# An antibody Fv against a DUF2093 protein

## The starting interface

The starting design was an antibody Fv that sat against a DUF2093 domain-containing protein from Alphaproteobacteria, using loops from both chains. All structures and effects on binding described here were computed, and none was measured. Residues are numbered sequentially along each chain.

Target: MTLSSMSTSGAARLKFLDGDFEIVVPGAFVLCAVTQKQIPLDDLRYWSVDRQEAYFDAAAANQAYLEALAKGEPF

Starting design: VH: QVQLLESGAVLARPGTSVKISCKASGFLFTFLTAHWVKQRPGQGLEWIGGNDVDDGETMYDPKFQGRVTITADTSTSTVFMELSSLRSEDTAVYYCARGRNGNYDYWGQGTLVTVSS VL: DIQMTQSPSSLSASVGDRVTITCKASQDIYDQLSWYQQKPEKAPKSLIYYSDFLEDGVPSRFSGSGSGTDYTLTISSLQPEDFATYYCLQVYESLDTFGGGTKVEIK

Here is the predicted structure of the unmutated complex.
């Protein structure tokens, strides 16, 4: 069962930087902030430094951007 | 603008069923992880179950003993929770909420279900 | 499943007071804890997620802290609009679990 929006056993915790990230807690994956899908660290391509969020793909990143824009928040 | 809009209040008799809707707007519906939360009058929040719209995965608290069914309809961007074999202790407000980034960031306004004995 | 013990169940405070509310998990939840504010006859409102990240638009007088099993919500200087009931939520493991709530009342 993988539904729990926060079933994160085995997840890494990352600090996101411009163009890179640092591993704070080791793990095999992170969760997409928008879709809650697991993102293996080798597949991680999309994130927001300002929000410290990872995104599964460009569509998820764009959705997060649009929601931040609507609130007047940085992305 | 993200919004979750729930269906109206229900007055029901014991032993019957109720189906509550939660219409989502302002984001791609397939990104929704929906959660349902119960609150009895004067009581705290209690998780009922959740649904990942994209892959159809659904999970329930066993406390509801197979009486709850959560479904989604992509054509109307609506999530449903059906609770059967209603009892007086099912009198409560039922919230839908969006799960995102470890957080329930948007909530419906709540649906009052009153089960008269 | 994971039990969340929230304390106190209620407290009385004055405007300007520092308020702390705690949640204790029955096992390590690795910062997968969020805090919600609920006013009478309203839906809960998200305040904090991942233990200490402030939700967009939430005043900076709210802060979260903790790790492992012990987590705290702090309001540094209570304002009139902060009188409400507060809940924690763990989402580390399936069956998401709320704490029992803390009612913050005017003294």
């Amino acid at each position: 069962m993988t539904l729990s929006s926060m079933s994160t056993s085995g997840a890494a915790r990352l600090k996101f930087l411009d163009g890179d990230f640092e591993i704070v807690v080791p793990g095999a994956f992170v969760l997409c902030a928008v879709t809650q899908k697991q993102i293996p660290l080798d597949d991680l391509r999309y994130w927001s430094v300002d929000r410290q969020e990872a995104y599964f793909d460009a569509a998820a990143a764009n959705q997060a951007y649009l929601e931040a824009l609507a609130k007047g928040e940085p992305f | 603008q993200v919004q979750l809009l729930e269906s109206g209040a229900v007055l029901a008799r014991p032993g019957t069923s109720v189906k509550i809707s939660c219409k989502a707007s302002g984001f791609l519906f397939t990104f929704l992880t929906a959660h349902w939360v119960k609150q009895r009058p004067g009581q705290g929040l209690e998780w009922i179950g959740g649904n990942d719209v994209d892959d159809g995965e659904t999970m329930y608290d066993p406390k509801f003993q197979g009486r709850v069914t959560i479904t989604a309809d992509t054509s109307t961007s609506t999530v449903f929770m059906e609770l059967s074999s209603l009892r007086s202790e099912d009198t409560a407000v039922y919230y839908c909420a969006r799960g995102r980034n470890g957080n329930y960031d948007y909530w419906g306004q709540g649906t009052l279900v009153t089960v008269s004995s | 499943d994971i039990q969340m013990t929230q304390s106190p169940s209620s407290l009385s405070a004055s405007v300007g007071d520092r308020v702390t509310i705690t949640c204790k998990a029955s096992q390590d939840i690795y910062d997968q804890l969020s805090w919600y504010q609920q006013k009478p006859e309203k839906a809960p409102k998200s305040l904090i997620y991942y233990s200490d990240f402030l939700e967009d638009g939430v005043p900076s007088r709210f802060s979260g802290s903790g790790s492992g099993t012990d987590y705290t919500l702090t309001i540094s200087s209570l304002q009139p609009e902060d009188f409400a009931t507060y809940y924690c939520l763990q989402v580390y493991e399936s069956l998401d679990t709320f704490g029992g709530g803390t009612k913050v009342e005017i003294k």

Heavy-chain F31 lay across target V34, T35, A59, A60 and Q63. In CDR-H3, heavy-chain R98 and R100 formed salt bridges with target E67, and heavy-chain N101 hydrogen-bonded to target E53. CDR-H2 reached target K37 and the target's N-terminus, while the light chain gathered around target M6 and also met target R51, K71 and E73.

## The light-chain edge

The first candidate, light-chain Y30→S in CDR-L1, scored level with the starting design, which remained the current lead. The tyrosine had no steady contact, and the serine only grazed target V25. The pose shifted, trading light-chain packing on target M6 for contacts elsewhere, with no net benefit.

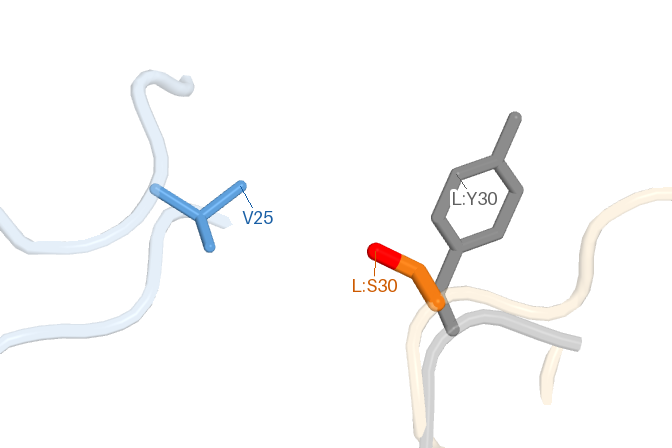
Light-chain Y30→S near target V25, with the old side chain in gray, the new one in orange and target residues in blue. Only one of the repeated predictions is pictured each time, with dashes for its possible hydrogen bonds; the text follows the consensus of the predictions, so the two can differ.

## CDR-H3 and its neighbors

Heavy-chain L28→D with R100→L was predicted to bind far more weakly. Heavy-chain L28 had only brushed target Q63, whereas R100 had packed on target V34 and paired with E67. The candidate could not be placed with confidence. Losing the arginine's polar tip was a plausible cause, but the two substitutions were not separated.

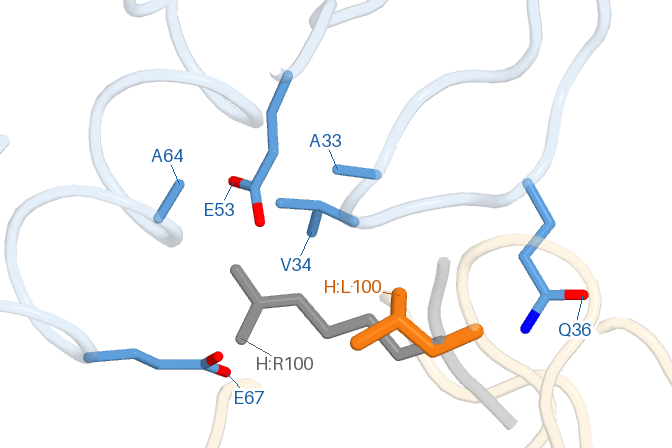
Heavy-chain R100→L with target A33, V34, E53 and E67.

Combining heavy-chain R100→I and G102→Y gave a candidate much less likely to bind, by the model. Again no reliable pose emerged. Isoleucine could not replace the salt bridge to target E67, and tyrosine added bulk where glycine had just skimmed target M6. Either change might have been responsible.

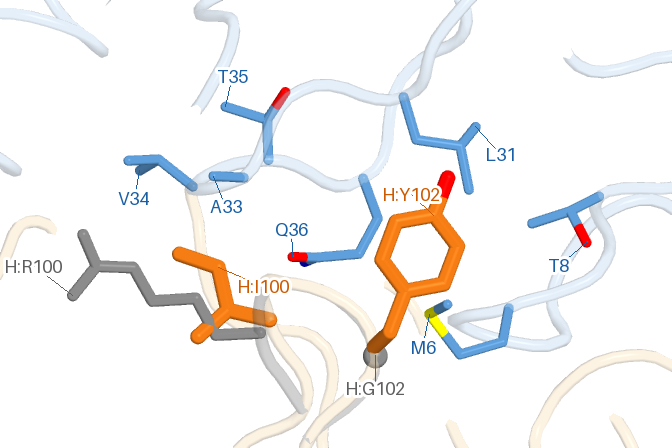
Heavy-chain R100→I and G102→Y, laid onto the earlier design's pose, with target M6, A33, V34 and Q36.

Heavy-chain T33→V with N101→S was computed to be favorable, and this candidate became the current lead. In CDR-H1, valine gave up the threonine's hydrogen bond to target Q36 and packed on target M6, a suitable partner for a nonpolar side chain. Serine exchanged the asparagine's bond to target E53 for one to the backbone of target A33. The pose also shifted: light-chain D31 paired with target R13, while light-chain Q32 and Y50 left target M6. Neither substitution could be credited alone.

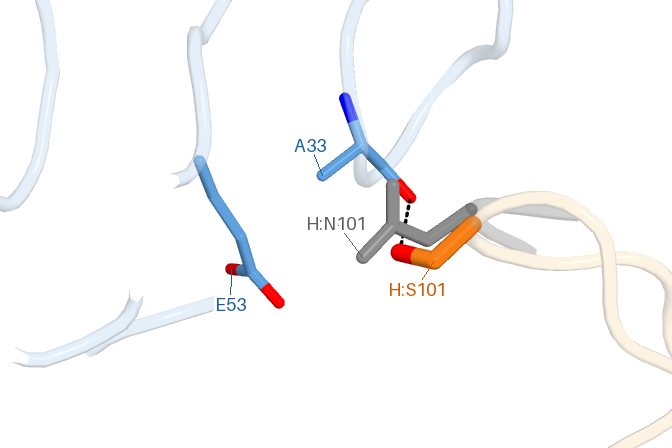
Heavy-chain N101→S with target A33 and E53.

The pairing of heavy-chain R100→F and light-chain D56→K scored far below the current lead. The arginine had bonded to the backbone of target V34 and paired with E67, and the aspartate had paired with target K71. Both salt bridges were given up, and the model found no convincing placement, leaving the cause unresolved.

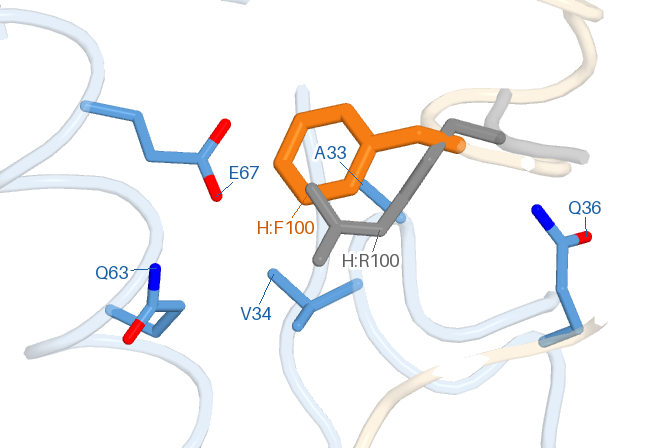
Heavy-chain R100→F with target A33, V34 and E67.

With heavy-chain R100→Y, the Fv was expected to be a stronger binder, and the substitution was carried forward. The arginine's links to target E67 and the V34 backbone gave way to packing on target A33, V34 and E53 and a hydrogen bond to E53. Tyrosine offers a broad ring tipped with a hydroxyl, which apparently suited small nonpolar residues beside a carboxylate. The light chain also gained backbone hydrogen bonds with target T8 and S9, and a salt bridge from its D52 to target R13.

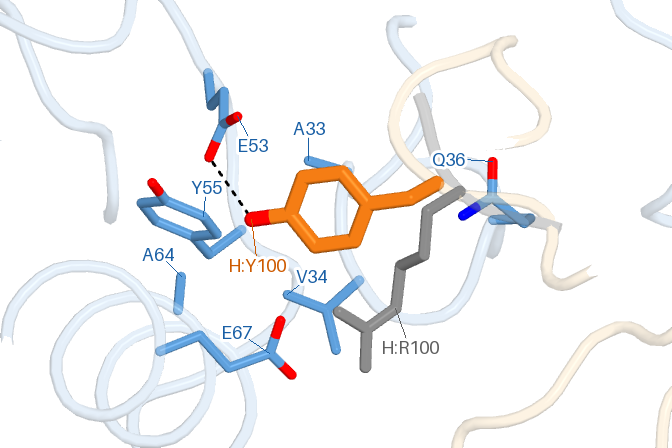
Heavy-chain R100→Y with target A33, V34, E53 and E67.

## Around target S5 and Q36

In CDR-H2, heavy-chain D52→L was computed to be unfavorable and was set aside. Aspartate had hydrogen-bonded to target S5, whereas leucine could only pack on S5 and M6. Heavy-chain bonds to target S4 and Q36 disappeared as well. The serine seemed to need a polar partner more than extra nonpolar surface.

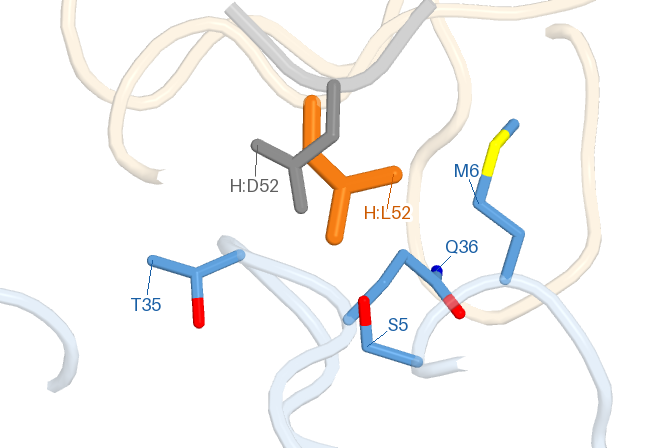
Heavy-chain D52→L with target S5 and M6.

Heavy-chain G99→R was predicted to bind more tightly and became the current lead. This CDR-H3 position kept its backbone hydrogen bond to target Q36 and now packed against that residue too. No salt bridge appeared, so the arginine's long side chain probably helped by adding contact surface, despite small losses at target S4 and T8.

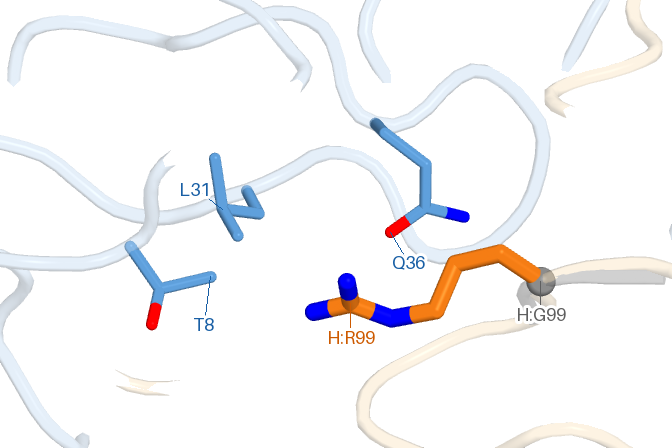
Heavy-chain G99→R with target T8, L31 and Q36.

## Across the heavy-chain loops and CDR-L1

Heavy-chain F31→L scored far below the current lead. Leucine still touched target V34, T35 and Q63 but no longer reached the helical A59 and A60, and CDR-H2 lost packing on target S4 and M6. Alanines leave a shallow surface, which the larger, flat ring presumably covered better.

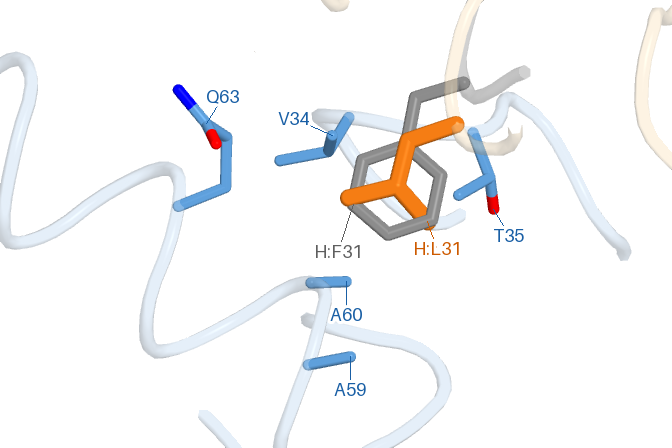
Heavy-chain F31→L with target V34, T35, A59, A60 and Q63.

Heavy-chain D55→T together with light-chain Q32→M was computed to be about neutral, so the current lead stayed. The aspartate had lacked a steady partner, and threonine came only into glancing contact with target K37. Methionine brushed target T8 just as glutamine had. Both positions appeared peripheral.

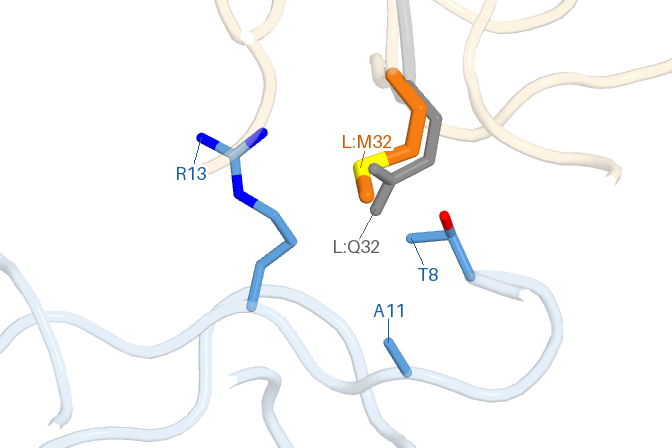
Light-chain Q32→M with target T8, A11 and R13.

After heavy-chain Y100→K, the Fv was expected to be a much weaker binder. Lysine formed a salt bridge with target E53 but brought its positive charge close to target R51. The ring's packing on target A33 and V34 vanished, and heavy-chain S101 lost its hold on A33. Charge pairing evidently did not make up for these changes.

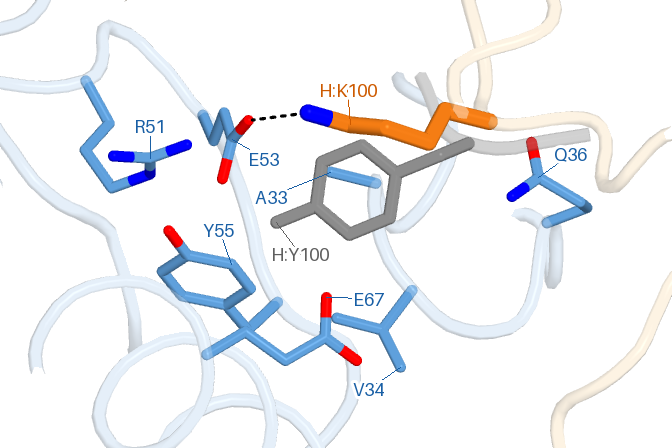
Heavy-chain Y100→K with target A33, V34, R51 and E53.

Heavy-chain D52→N scored about the same as the current lead and was not adopted. Asparagine preserved the hydrogen bond to target S5 and packed against it, although contacts with target Q36 and R13 were lost elsewhere. Set beside the leucine result, this suggested that hydrogen bonding mattered here more than negative charge.

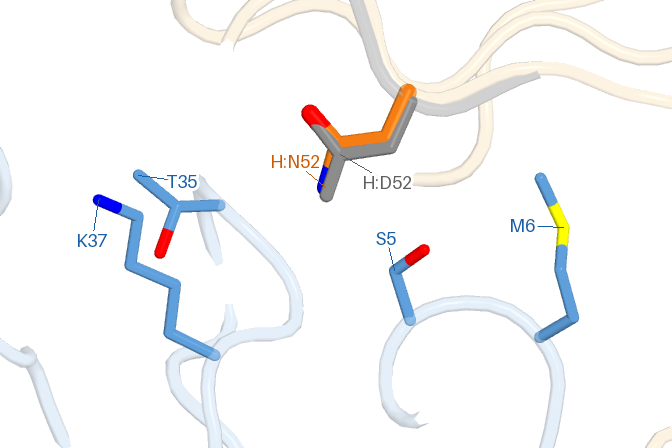
Heavy-chain D52→N with target S5, M6 and K37.

Heavy-chain V33→W left the Fv less likely to bind, by the model. Tryptophan kept the valine's packing on target M6 and Q36 and extended to S5. However, heavy-chain D52 lost its bond to target S5, and heavy-chain E57 its packing on target S4. The large ring may have crowded these neighbors.

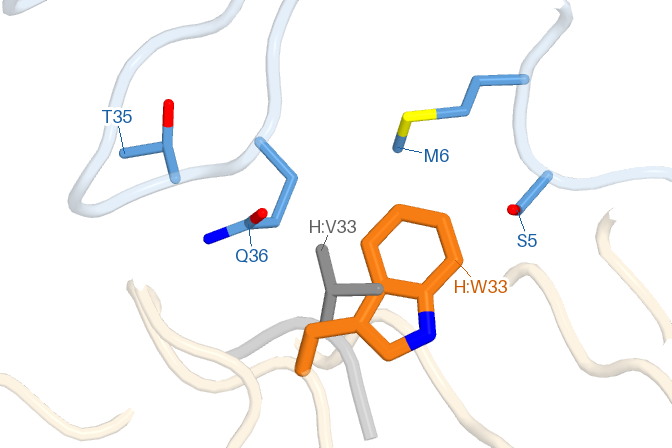
Heavy-chain V33→W with target S5, M6 and Q36.

## The surface around target V34

Heavy-chain Y100→F was computed to be strongly unfavorable. Removing only the hydroxyl, the natural donor for the bond to target E53, left no dependable pose. That pointed to a need for a polar tip, consistent with the earlier candidates carrying leucine, isoleucine or phenylalanine here, although each had included a second substitution.

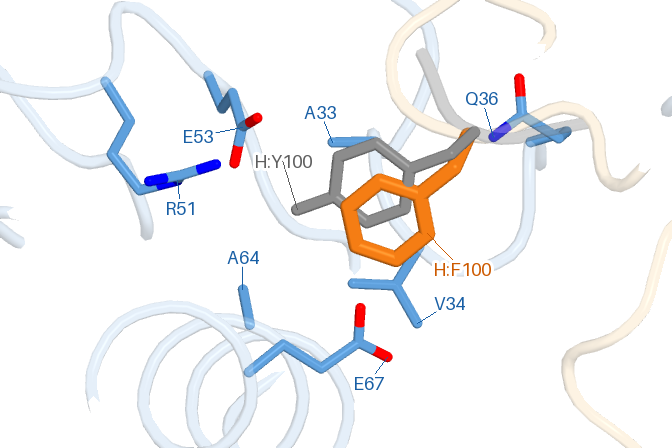
Heavy-chain Y100→F with target A33, V34 and E53.

The reversion heavy-chain Y100→R was predicted to bind far more weakly than the current lead. Arginine recovered its contacts with target V34 and E67 but surrendered those with A33 and E53, and CDR-H2 packing on target S4 and M6 fell away. A polar tip alone therefore seemed insufficient, since only tyrosine combined it with a ring.

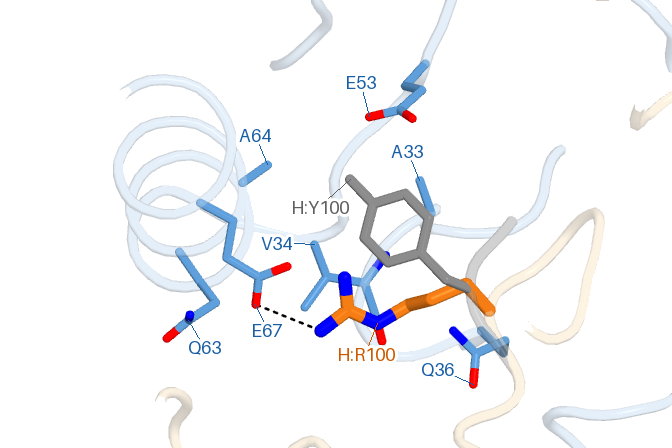
Heavy-chain Y100→R with target A33, V34, E53 and E67.

Heavy-chain F31→L combined with light-chain Q32→M scored far below the current lead. Methionine now packed on target T8, but leucine again fell short of target A59 and A60. Because F31→L had fared similarly alone, it probably accounted for the drop.

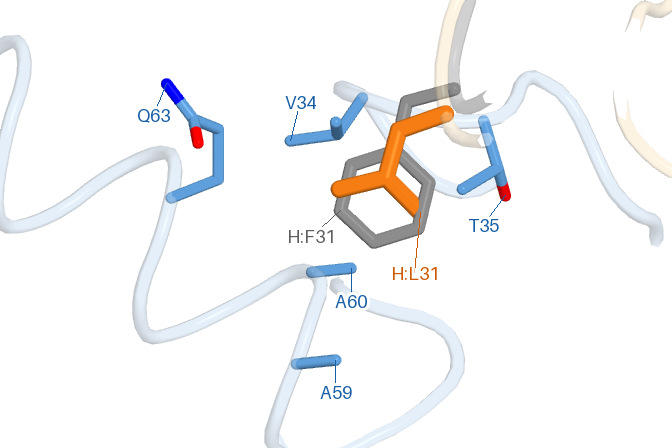
Heavy-chain F31→L with target V34, T35, A59, A60 and Q63.

## What the target wants from a binder

The best design carried heavy-chain T33→V, G99→R, R100→Y and N101→S, with the light chain unchanged. It had a confidently modelled interface and was predicted to bind far more tightly than the starting design.

Final design: VH: QVQLLESGAVLARPGTSVKISCKASGFLFTFLVAHWVKQRPGQGLEWIGGNDVDDGETMYDPKFQGRVTITADTSTSTVFMELSSLRSEDTAVYYCARRYSGNYDYWGQGTLVTVSS VL: DIQMTQSPSSLSASVGDRVTITCKASQDIYDQLSWYQQKPEKAPKSLIYYSDFLEDGVPSRFSGSGSGTDYTLTISSLQPEDFATYYCLQVYESLDTFGGGTKVEIK

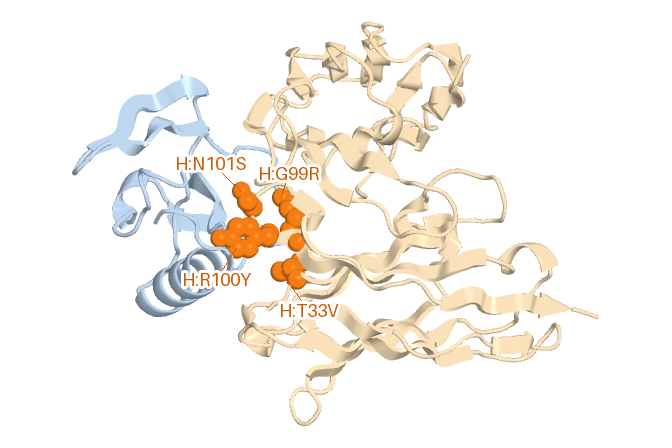
The whole final complex, with the target in pale blue, the binder in pale orange and side chains that differ from the start as orange spheres.

The predictions favored two aromatic anchors on the heavy chain: phenylalanine at 31, spanning target V34 to A59 and A60, and tyrosine at 100, covering target A33 and V34 while bonding to E53. Around them, they favored arginine at heavy-chain 99 against target Q36, and a hydrogen-bonding aspartate or asparagine at heavy-chain 52 for target S5. Compact valine at heavy-chain 33 and serine at 101 were favorable as a pair.

Salt bridges from heavy-chain D54 and R98 to target K37 and E67, and from light-chain D31 and D52 to target R13, completed the modelled interface, though none was tested directly. Light-chain 30 and 32 and heavy-chain 55 offered little in the substitutions tried. On the heavy chain, the predictions argued against shrinking the ring at 31, placing a bulky residue at 33, making 52 nonpolar, or giving up either the ring or the hydroxyl at 100.